Design review: an antibody Fv against an HTH cro/C1-type protein

The target is an HTH cro/C1-type domain-containing protein from Roseobacteraceae.

Target sequence: MSKHDQKAFAAHERLKMALRLKGTSLAQIAREVGVSRTTMSLVGLRKMSVPRVERAIAEVLDQPVDELFSPISKEDE

Starting Fv, numbered sequentially along each chain: VH: QVQLVQSGAEVKKPGESVKVSCKASGYTSDLGATHWVRQAPGQGLEWMGWIKDFFGDTQYNEKFKGRVTITADKSTSTAYMELSSLRSEDTAVYYCARYQKKIFYWGQGTTVTVSS VL: DIQMTQSPSSLSASVGDRVTITCKASQNIYDWLAWYQQKPGKAPKLLISSATLLQSGVPSRFSGSGSGTDFTLTISSLQPEDFATYFCQQYYKAPWTFGQGTKVEIK

Here is the predicted structure of the unmutated complex.
Amino acid sequence: MSKHDQKAFAAHERLKMALRLKGTSLAQIAREVGVSRTTMSLVGLRKMSVPRVERAIAEVLDQPVDELFSPISKEDE
Amino acid sequence: QVQLVQSGAEVKKPGESVKVSCKASGYTSDLGATHWVRQAPGQGLEWMGWIKDFFGDTQYNEKFKGRVTITADKSTSTAYMELSSLRSEDTAVYYCARYQKKIFYWGQGTTVTVSS
Amino acid sequence: DIQMTQSPSSLSASVGDRVTITCKASQNIYDWLAWYQQKPGKAPKLLISSATLLQSGVPSRFSGSGSGTDFTLTISSLQPEDFATYFCQQYYKAPWTFGQGTKVEIK
């Protein structure tokens, strides 16, 4: 697993934890906005951008969309 | 409540560098970012860049590319903005800012004066 | 980058007047817009976030409306302490961009 993939995985896990602290989940939001679990997983890994999904998550977390979903940087060494 | 306290005013000569600090307290999210914004006398606000909490990833306004470095020290909850190769037009008030729970928190501002 | 265009750049008004300031975004920013008041020598004071959310401690004569690309700040009855510069800020995408400001002056 590349360093970029490790960062994407960690970002996804942190998103899941933050949502659970708010009493919800990616799966719950996926149902509410009408996207598949696969689509939601890709959004959480920053492999796909779906603006309405990203906005829904940002609203729940009360954080600006771009702070949450901007691209994950490549490994710098 | 979130508080952002910046380092004190600085007077610099052209060609020097300045490093402004921004110590944060009271925030509980590590999904956010610290932003740096400046305002030259009589002018509007200008976004300089940000550093994200989670990975320390940065993004800079292209205008400042190559002259701005933003860093953070998580152990002290302090972000830093360093502007190099200073010119007289860099004279401004420099602010750090953070968003949390529908509120933007701004530091008190740091006046940087660049004069020969 | 998302451009923020304010109108007007300045206005003259009397105490008690209704003041309307507009801000237009070059692309859809939904409701990710803030309004600030700034007096000379002071840091910006947040009035409104999320286009319409009045901040704690801000008088109810201030209100925000709009979404998408067109936004309005309204001061329903101008008070002496309201003579200041007002500007919008989008925070939908980095870089954050700001309107050029609207100076509200006493007539």

Every structure and every verdict on binding here is a prediction from modeling, not a measurement.

The first variant is L:W96->Y, and in a word its predicted binding is better. (H: and L: mark the binder's heavy and light chains; unprefixed residues are the target's.) The tryptophan in CDR-L3 only grazes E67, whereas the tyrosine lies lightly against P64, D66 and E67. A smaller ring with a polar hydroxyl may sit more comfortably beside these acidic side chains, though such faint contacts do not establish the cause. This variant becomes the template, the best design so far, on which further changes are made.

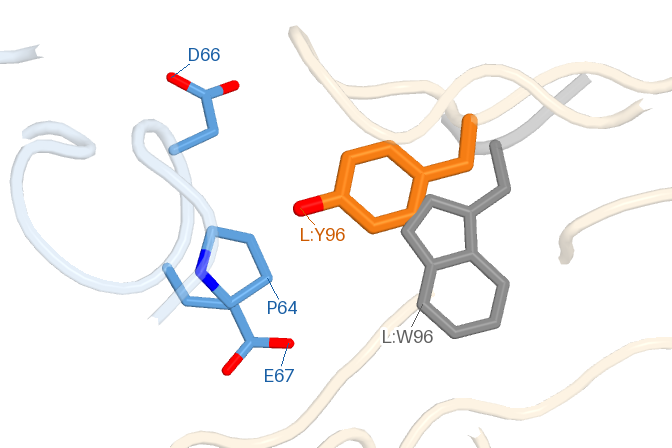
L:W96->Y, with the old side chain in gray, the new one in orange, and target residues P64, D66 and E67 in blue. Dashes in these pictures mark polar contacts in a single prediction; the text follows the consensus of the predictions, so the two can differ.

The H:K52->S mutant is expected to bind the target far less avidly than the template. From CDR-H2, the lysine hydrogen bonds to S70 and to the backbone of E67. With serine, the model finds no reliable placement for the binder, so there are no new contacts to inspect. Serine can also donate a hydrogen bond, but it is probably too short to reach the same partners. The template keeps its lysine.

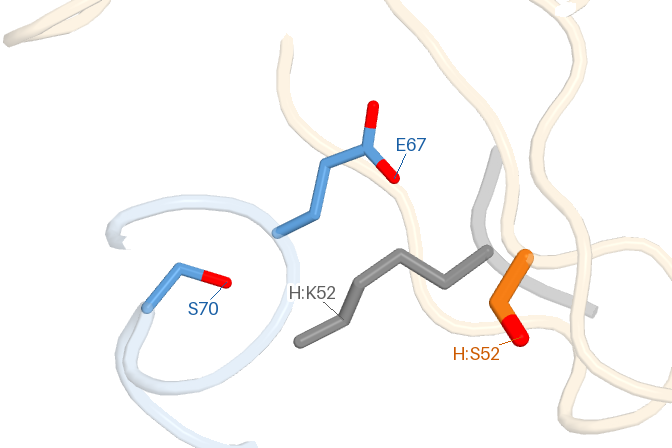
H:K52->S near E67 and S70, with the variant superimposed on the template's pose.

If the binder is given H:F54->Q, it is predicted to bind about as before. The CDR-H2 phenylalanine rests against A10 and R14 on a target helix, while glutamine finds no lasting partner. Elsewhere, H:F55 picks up R14 and H:K102 gains a salt bridge to E59, but H:W50 loses its packing against D66 and E67, and H:K52 its hydrogen bond to S70. These gains and losses may roughly cancel, with the neighboring ring covering for the missing one. The change is not carried forward.

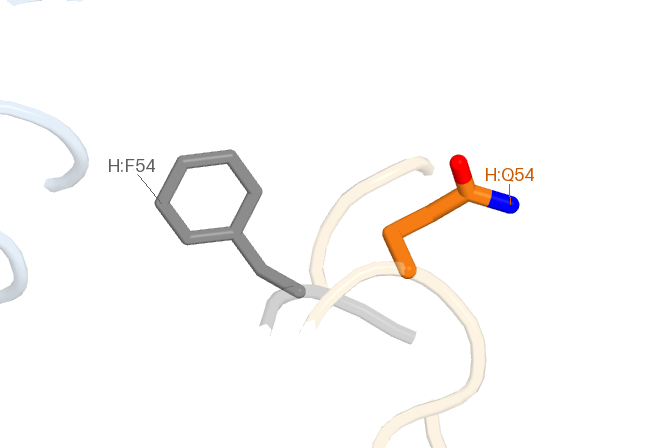
H:F54->Q, with the template superimposed on the variant's pose and no target residue near enough to draw.

The predicted effect of H:K102->N on binding, judged against the template, is a reduction. This CDR-H3 lysine lies against D62, in a target loop, and forms a salt bridge with it. Asparagine still reaches D62, but offers only a hydrogen bond. The aspartate seems to prefer an opposite charge to a neutral polar partner, and the lysine stays.

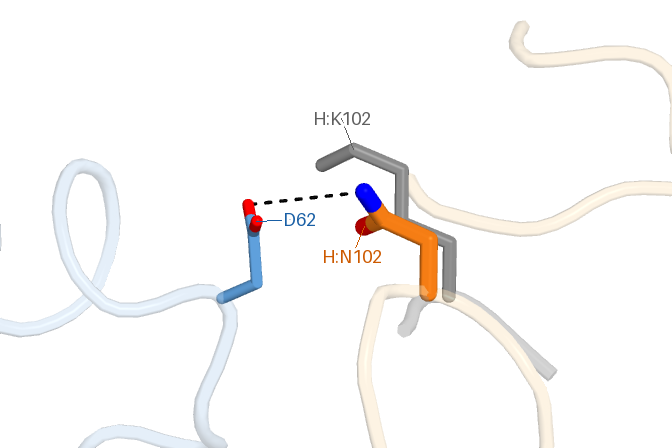
H:K102->N beside target residue D62.

For H:F55->Y, the one-word forecast is neutral. Phenylalanine at this CDR-H2 position covers K7, A10 and A11, and tyrosine meets the same helix a little farther along, at A11 and R14. One patch of packing is apparently traded for another of similar worth, and the added hydroxyl makes no modeled hydrogen bond to the target. The template is unchanged.

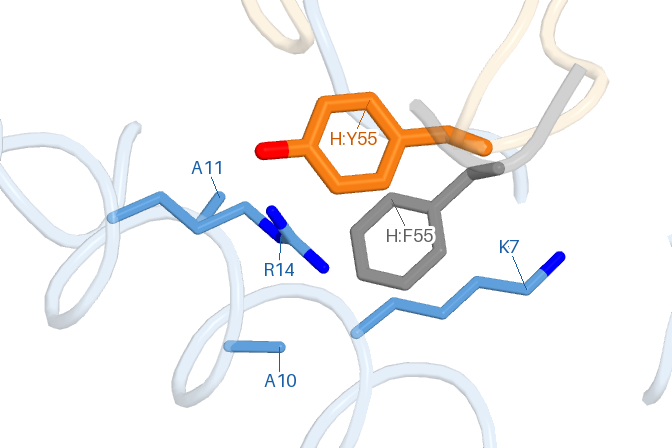
H:F55->Y with target residues K7, A10, A11 and R14.

The H:D53->A + L:W32->Y mutant should, by prediction, bind more avidly than the template. Neither aspartate nor alanine at H:53, in CDR-H2, holds a steady contact with the target. In CDR-L1, the tryptophan lies across A58, Q63, P64 and V65; the tyrosine keeps P64 and V65, gives up the others and reaches R55. H:K102 gains a salt bridge to E59 while losing its packing against D62. Also lost are the H:Y99 hydrogen bond to D62 and the L:Y92 contact with R55.

The smaller ring may fit this surface better, and removing an aspartate may help beside an acidic stretch of the target or alter the shape of the binder's loop. Neither change is tested alone, so neither can claim the gain. Both enter the template.

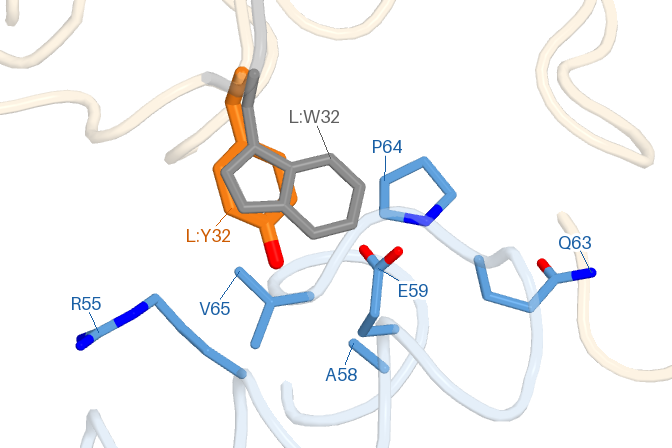
L:W32->Y with target residues R55, A58, E59, Q63, P64 and V65.

Given H:A33->S + H:Y99->V, the binder is expected to bind much worse. In the template, H:A33 of CDR-H1 sits against E67 and hydrogen bonds to it through the binder's backbone, while H:Y99 of CDR-H3 leans on Q63 and P64. The variant yields no trustworthy pose. Valine may be too short to replace the ring, or the close fit at E67 may not tolerate anything larger than alanine; the result cannot separate these possibilities. Both changes are dropped.

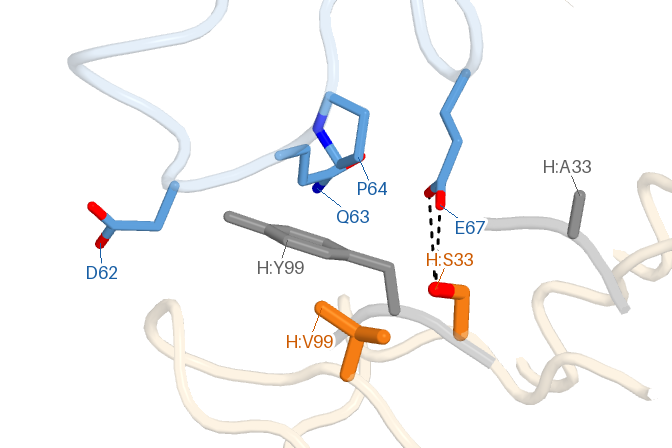
H:A33->S + H:Y99->V with target residues D62, Q63, P64 and E67.

The computed effect of L:Y30->R + L:Y92->D, relative to the template, is a large reduction in binding. L:Y30 in CDR-L1 both packs against R55 and hydrogen bonds to it, and L:Y92 in CDR-L3 rests on V65. Afterward, the arginine only skims S49, P51 and E54, and the aspartate hardly reaches D66. The whole binder shifts: H:F54 meets L21, H:F55 meets M17, and H:L31 trades its packing against Q63 for a backbone hydrogen bond. H:W50 comes off D66, and H:K52 loses its bond to S70.

Each change removes an aromatic contact and puts a charge near a like charge, arginine by R55 and aspartate by D66. Either or both could be displacing the binder, and neither is kept.

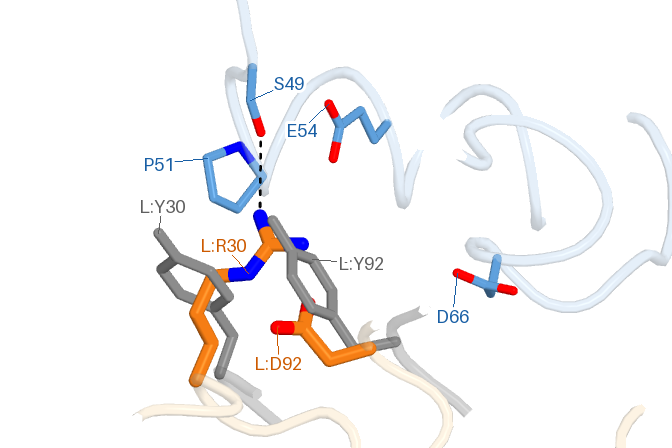
L:Y30->R + L:Y92->D near S49, P51, E54 and D66, with the template superimposed on the variant's pose.

Summed up in a word, the prediction for H:F55->L is better. Leucine touches A10 and A11 just as phenylalanine does, and the only other difference is that H:L31 no longer packs against Q63, so the contacts do not explain the gain. Since tyrosine here was neutral, one possibility is that a compact aliphatic side chain nestles against these alanines more easily than either ring. The leucine joins the template.

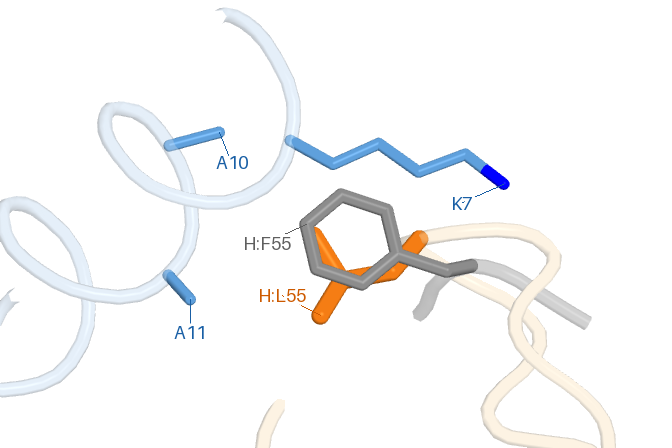
H:F55->L with target residues K7, A10 and A11.

The H:G32->Y + H:A33->K mutant is predicted to bind far less avidly than the template. In CDR-H1, the glycine brushes Q63 and E67, and the alanine holds E67 through packing and its backbone hydrogen bond. No dependable pose emerges once they are replaced. A lysine beside a glutamate looks attractive on paper, but where the binder's backbone comes this close there is probably little room for bulk. Both variants that replace H:A33 fare badly, although each carries a second change that could be responsible. The template retains the small residues.

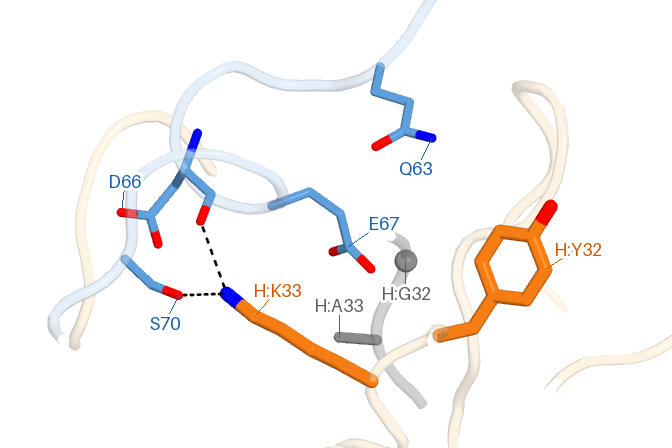
H:G32->Y + H:A33->K with target residues Q63, D66, E67 and S70.

If the binder receives H:F54->Y + L:Y91->G, the model expects it to bind much worse. Tyrosine at H:54 lies against R14 as the phenylalanine does. In CDR-L3, however, L:Y91 rests on P64, and glycine leaves only a faint contact with D66. H:L31 loses its packing against R14 and L68, and H:H35 against E67, while H:D57 gains K7 and L:Y32 gains D66. Losing the light-chain ring is the likelier cause, given that H:54 tolerated glutamine earlier, but this remains an inference because the changes come together. Neither is adopted.

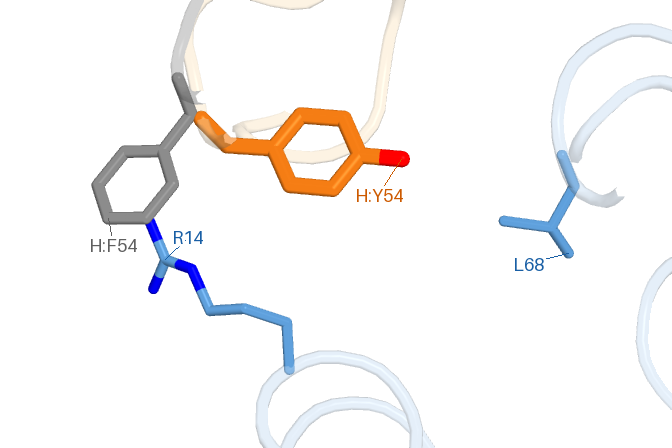
H:F54->Y with target residues R14 and L68.

Judged against the template, the modeled effect of H:Q59->S + L:Y30->Q is a reduction in binding. H:Q59 in CDR-H2 has only a glancing contact with S70, and serine has no steady one. Glutamine at L:30 preserves the hydrogen bond to R55 but not the packing. A new salt bridge from L:D31 to R55 appears, and L:Y96 now packs against D66 and hydrogen bonds to it, yet these do not make up the difference. This suggests that a flat ring against the arginine has value of its own, though the heavy-chain change may share the blame. The template stands.

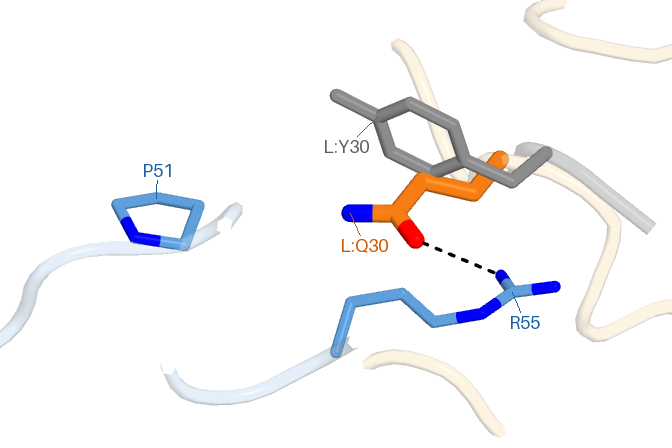
L:Y30->Q with target residues P51 and R55.

In a word, H:K101->R is predicted to be neutral. Lysine and arginine at this CDR-H3 position both only graze D62. The charge is conserved and the side chain is marginal to the interface, which plausibly leaves little to gain or lose. The template keeps the lysine.

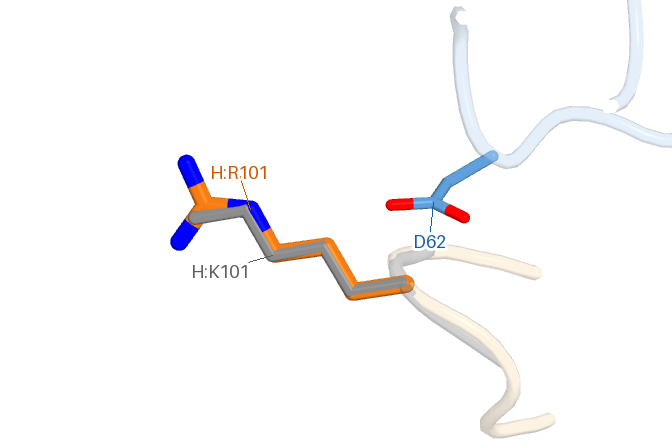
H:K101->R beside target residue D62.

The L:Y30->K mutant is expected to bind much less avidly than the template. Lysine still lies against R55, but the tyrosine's hydrogen bond is gone and a positive charge now sits beside the arginine. As a single change, it shows that this position matters in its own right. Charge repulsion would also fit the earlier paired variants, where the one with arginine here suffered a large loss and the one with neutral glutamine a lesser one. The tyrosine stays.

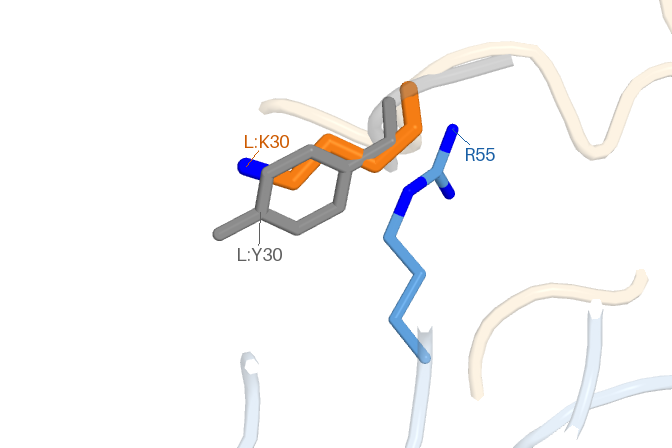
L:Y30->K beside target residue R55.

Given H:K52->F, the binder is predicted to bind far worse. Phenylalanine maintains the lysine's packing against E67 but cannot hydrogen bond to the E67 backbone or to S70. H:D30 also loses its salt bridge to R14, while H:L31 regains Q63. With both a short polar residue and a large nonpolar one doing badly, the position seems to need reach combined with a donor group or positive charge. The S70 bond alone is unlikely to be the explanation, since it also vanished in the neutral H:F54->Q variant. The change is discarded.

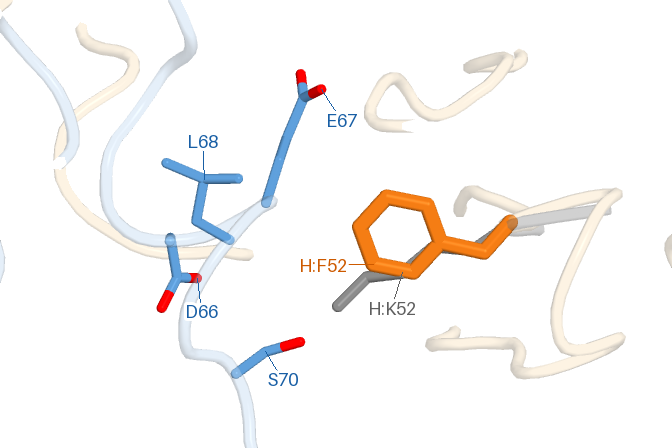
H:K52->F with target residues D66, E67, L68 and S70.

The best design overall is the template carrying L:W96->Y + H:D53->A + L:W32->Y + H:F55->L. It is predicted to bind far better than the starting Fv, with moderate confidence in the modeled interface.

Final sequence: VH: QVQLVQSGAEVKKPGESVKVSCKASGYTSDLGATHWVRQAPGQGLEWMGWIKAFLGDTQYNEKFKGRVTITADKSTSTAYMELSSLRSEDTAVYYCARYQKKIFYWGQGTTVTVSS VL: DIQMTQSPSSLSASVGDRVTITCKASQNIYDYLAWYQQKPGKAPKLLISSATLLQSGVPSRFSGSGSGTDFTLTISSLQPEDFATYFCQQYYKAPYTFGQGTKVEIK

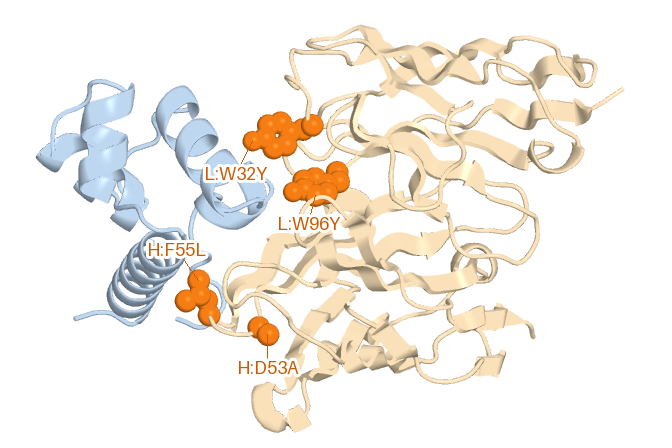
The whole final complex, with the target in pale blue, the binder in pale orange, and the side chains that differ from the start as orange spheres.

The predictions favor a binder that surrounds the target stretch from R55 to S70, meeting its acidic residues with donors and positive charge. H:52 is best served by a lysine reaching the E67 backbone and S70, and H:102 by a lysine pairing with E59 and D62. E67 is also held by H:A33, H:H35 and H:W50, and small residues at H:32 and H:33 appear to allow that close approach. Tyrosine is favored at L:30, where it gives R55 both a ring and a hydrogen bond. Further tyrosines at H:99, L:32, L:91 and L:92 cover Q63, P64 and V65, though the evidence for each comes from paired changes.

The predictions also prefer tyrosine to tryptophan at L:96, and leucine to an aromatic ring at H:55, facing A10 and A11. Alanine at H:53 is supported only together with tyrosine at L:32. There is some latitude at H:54, which accepts glutamine, and at H:101, which accepts arginine. The models argue against a positive charge at L:30 and against giving up the lysine at H:52 or H:102. With less certainty about the individual cause, they also disfavor an acid at L:92 near D66, added bulk at H:32 and H:33, and stripping the rings that lie over P64 and V65.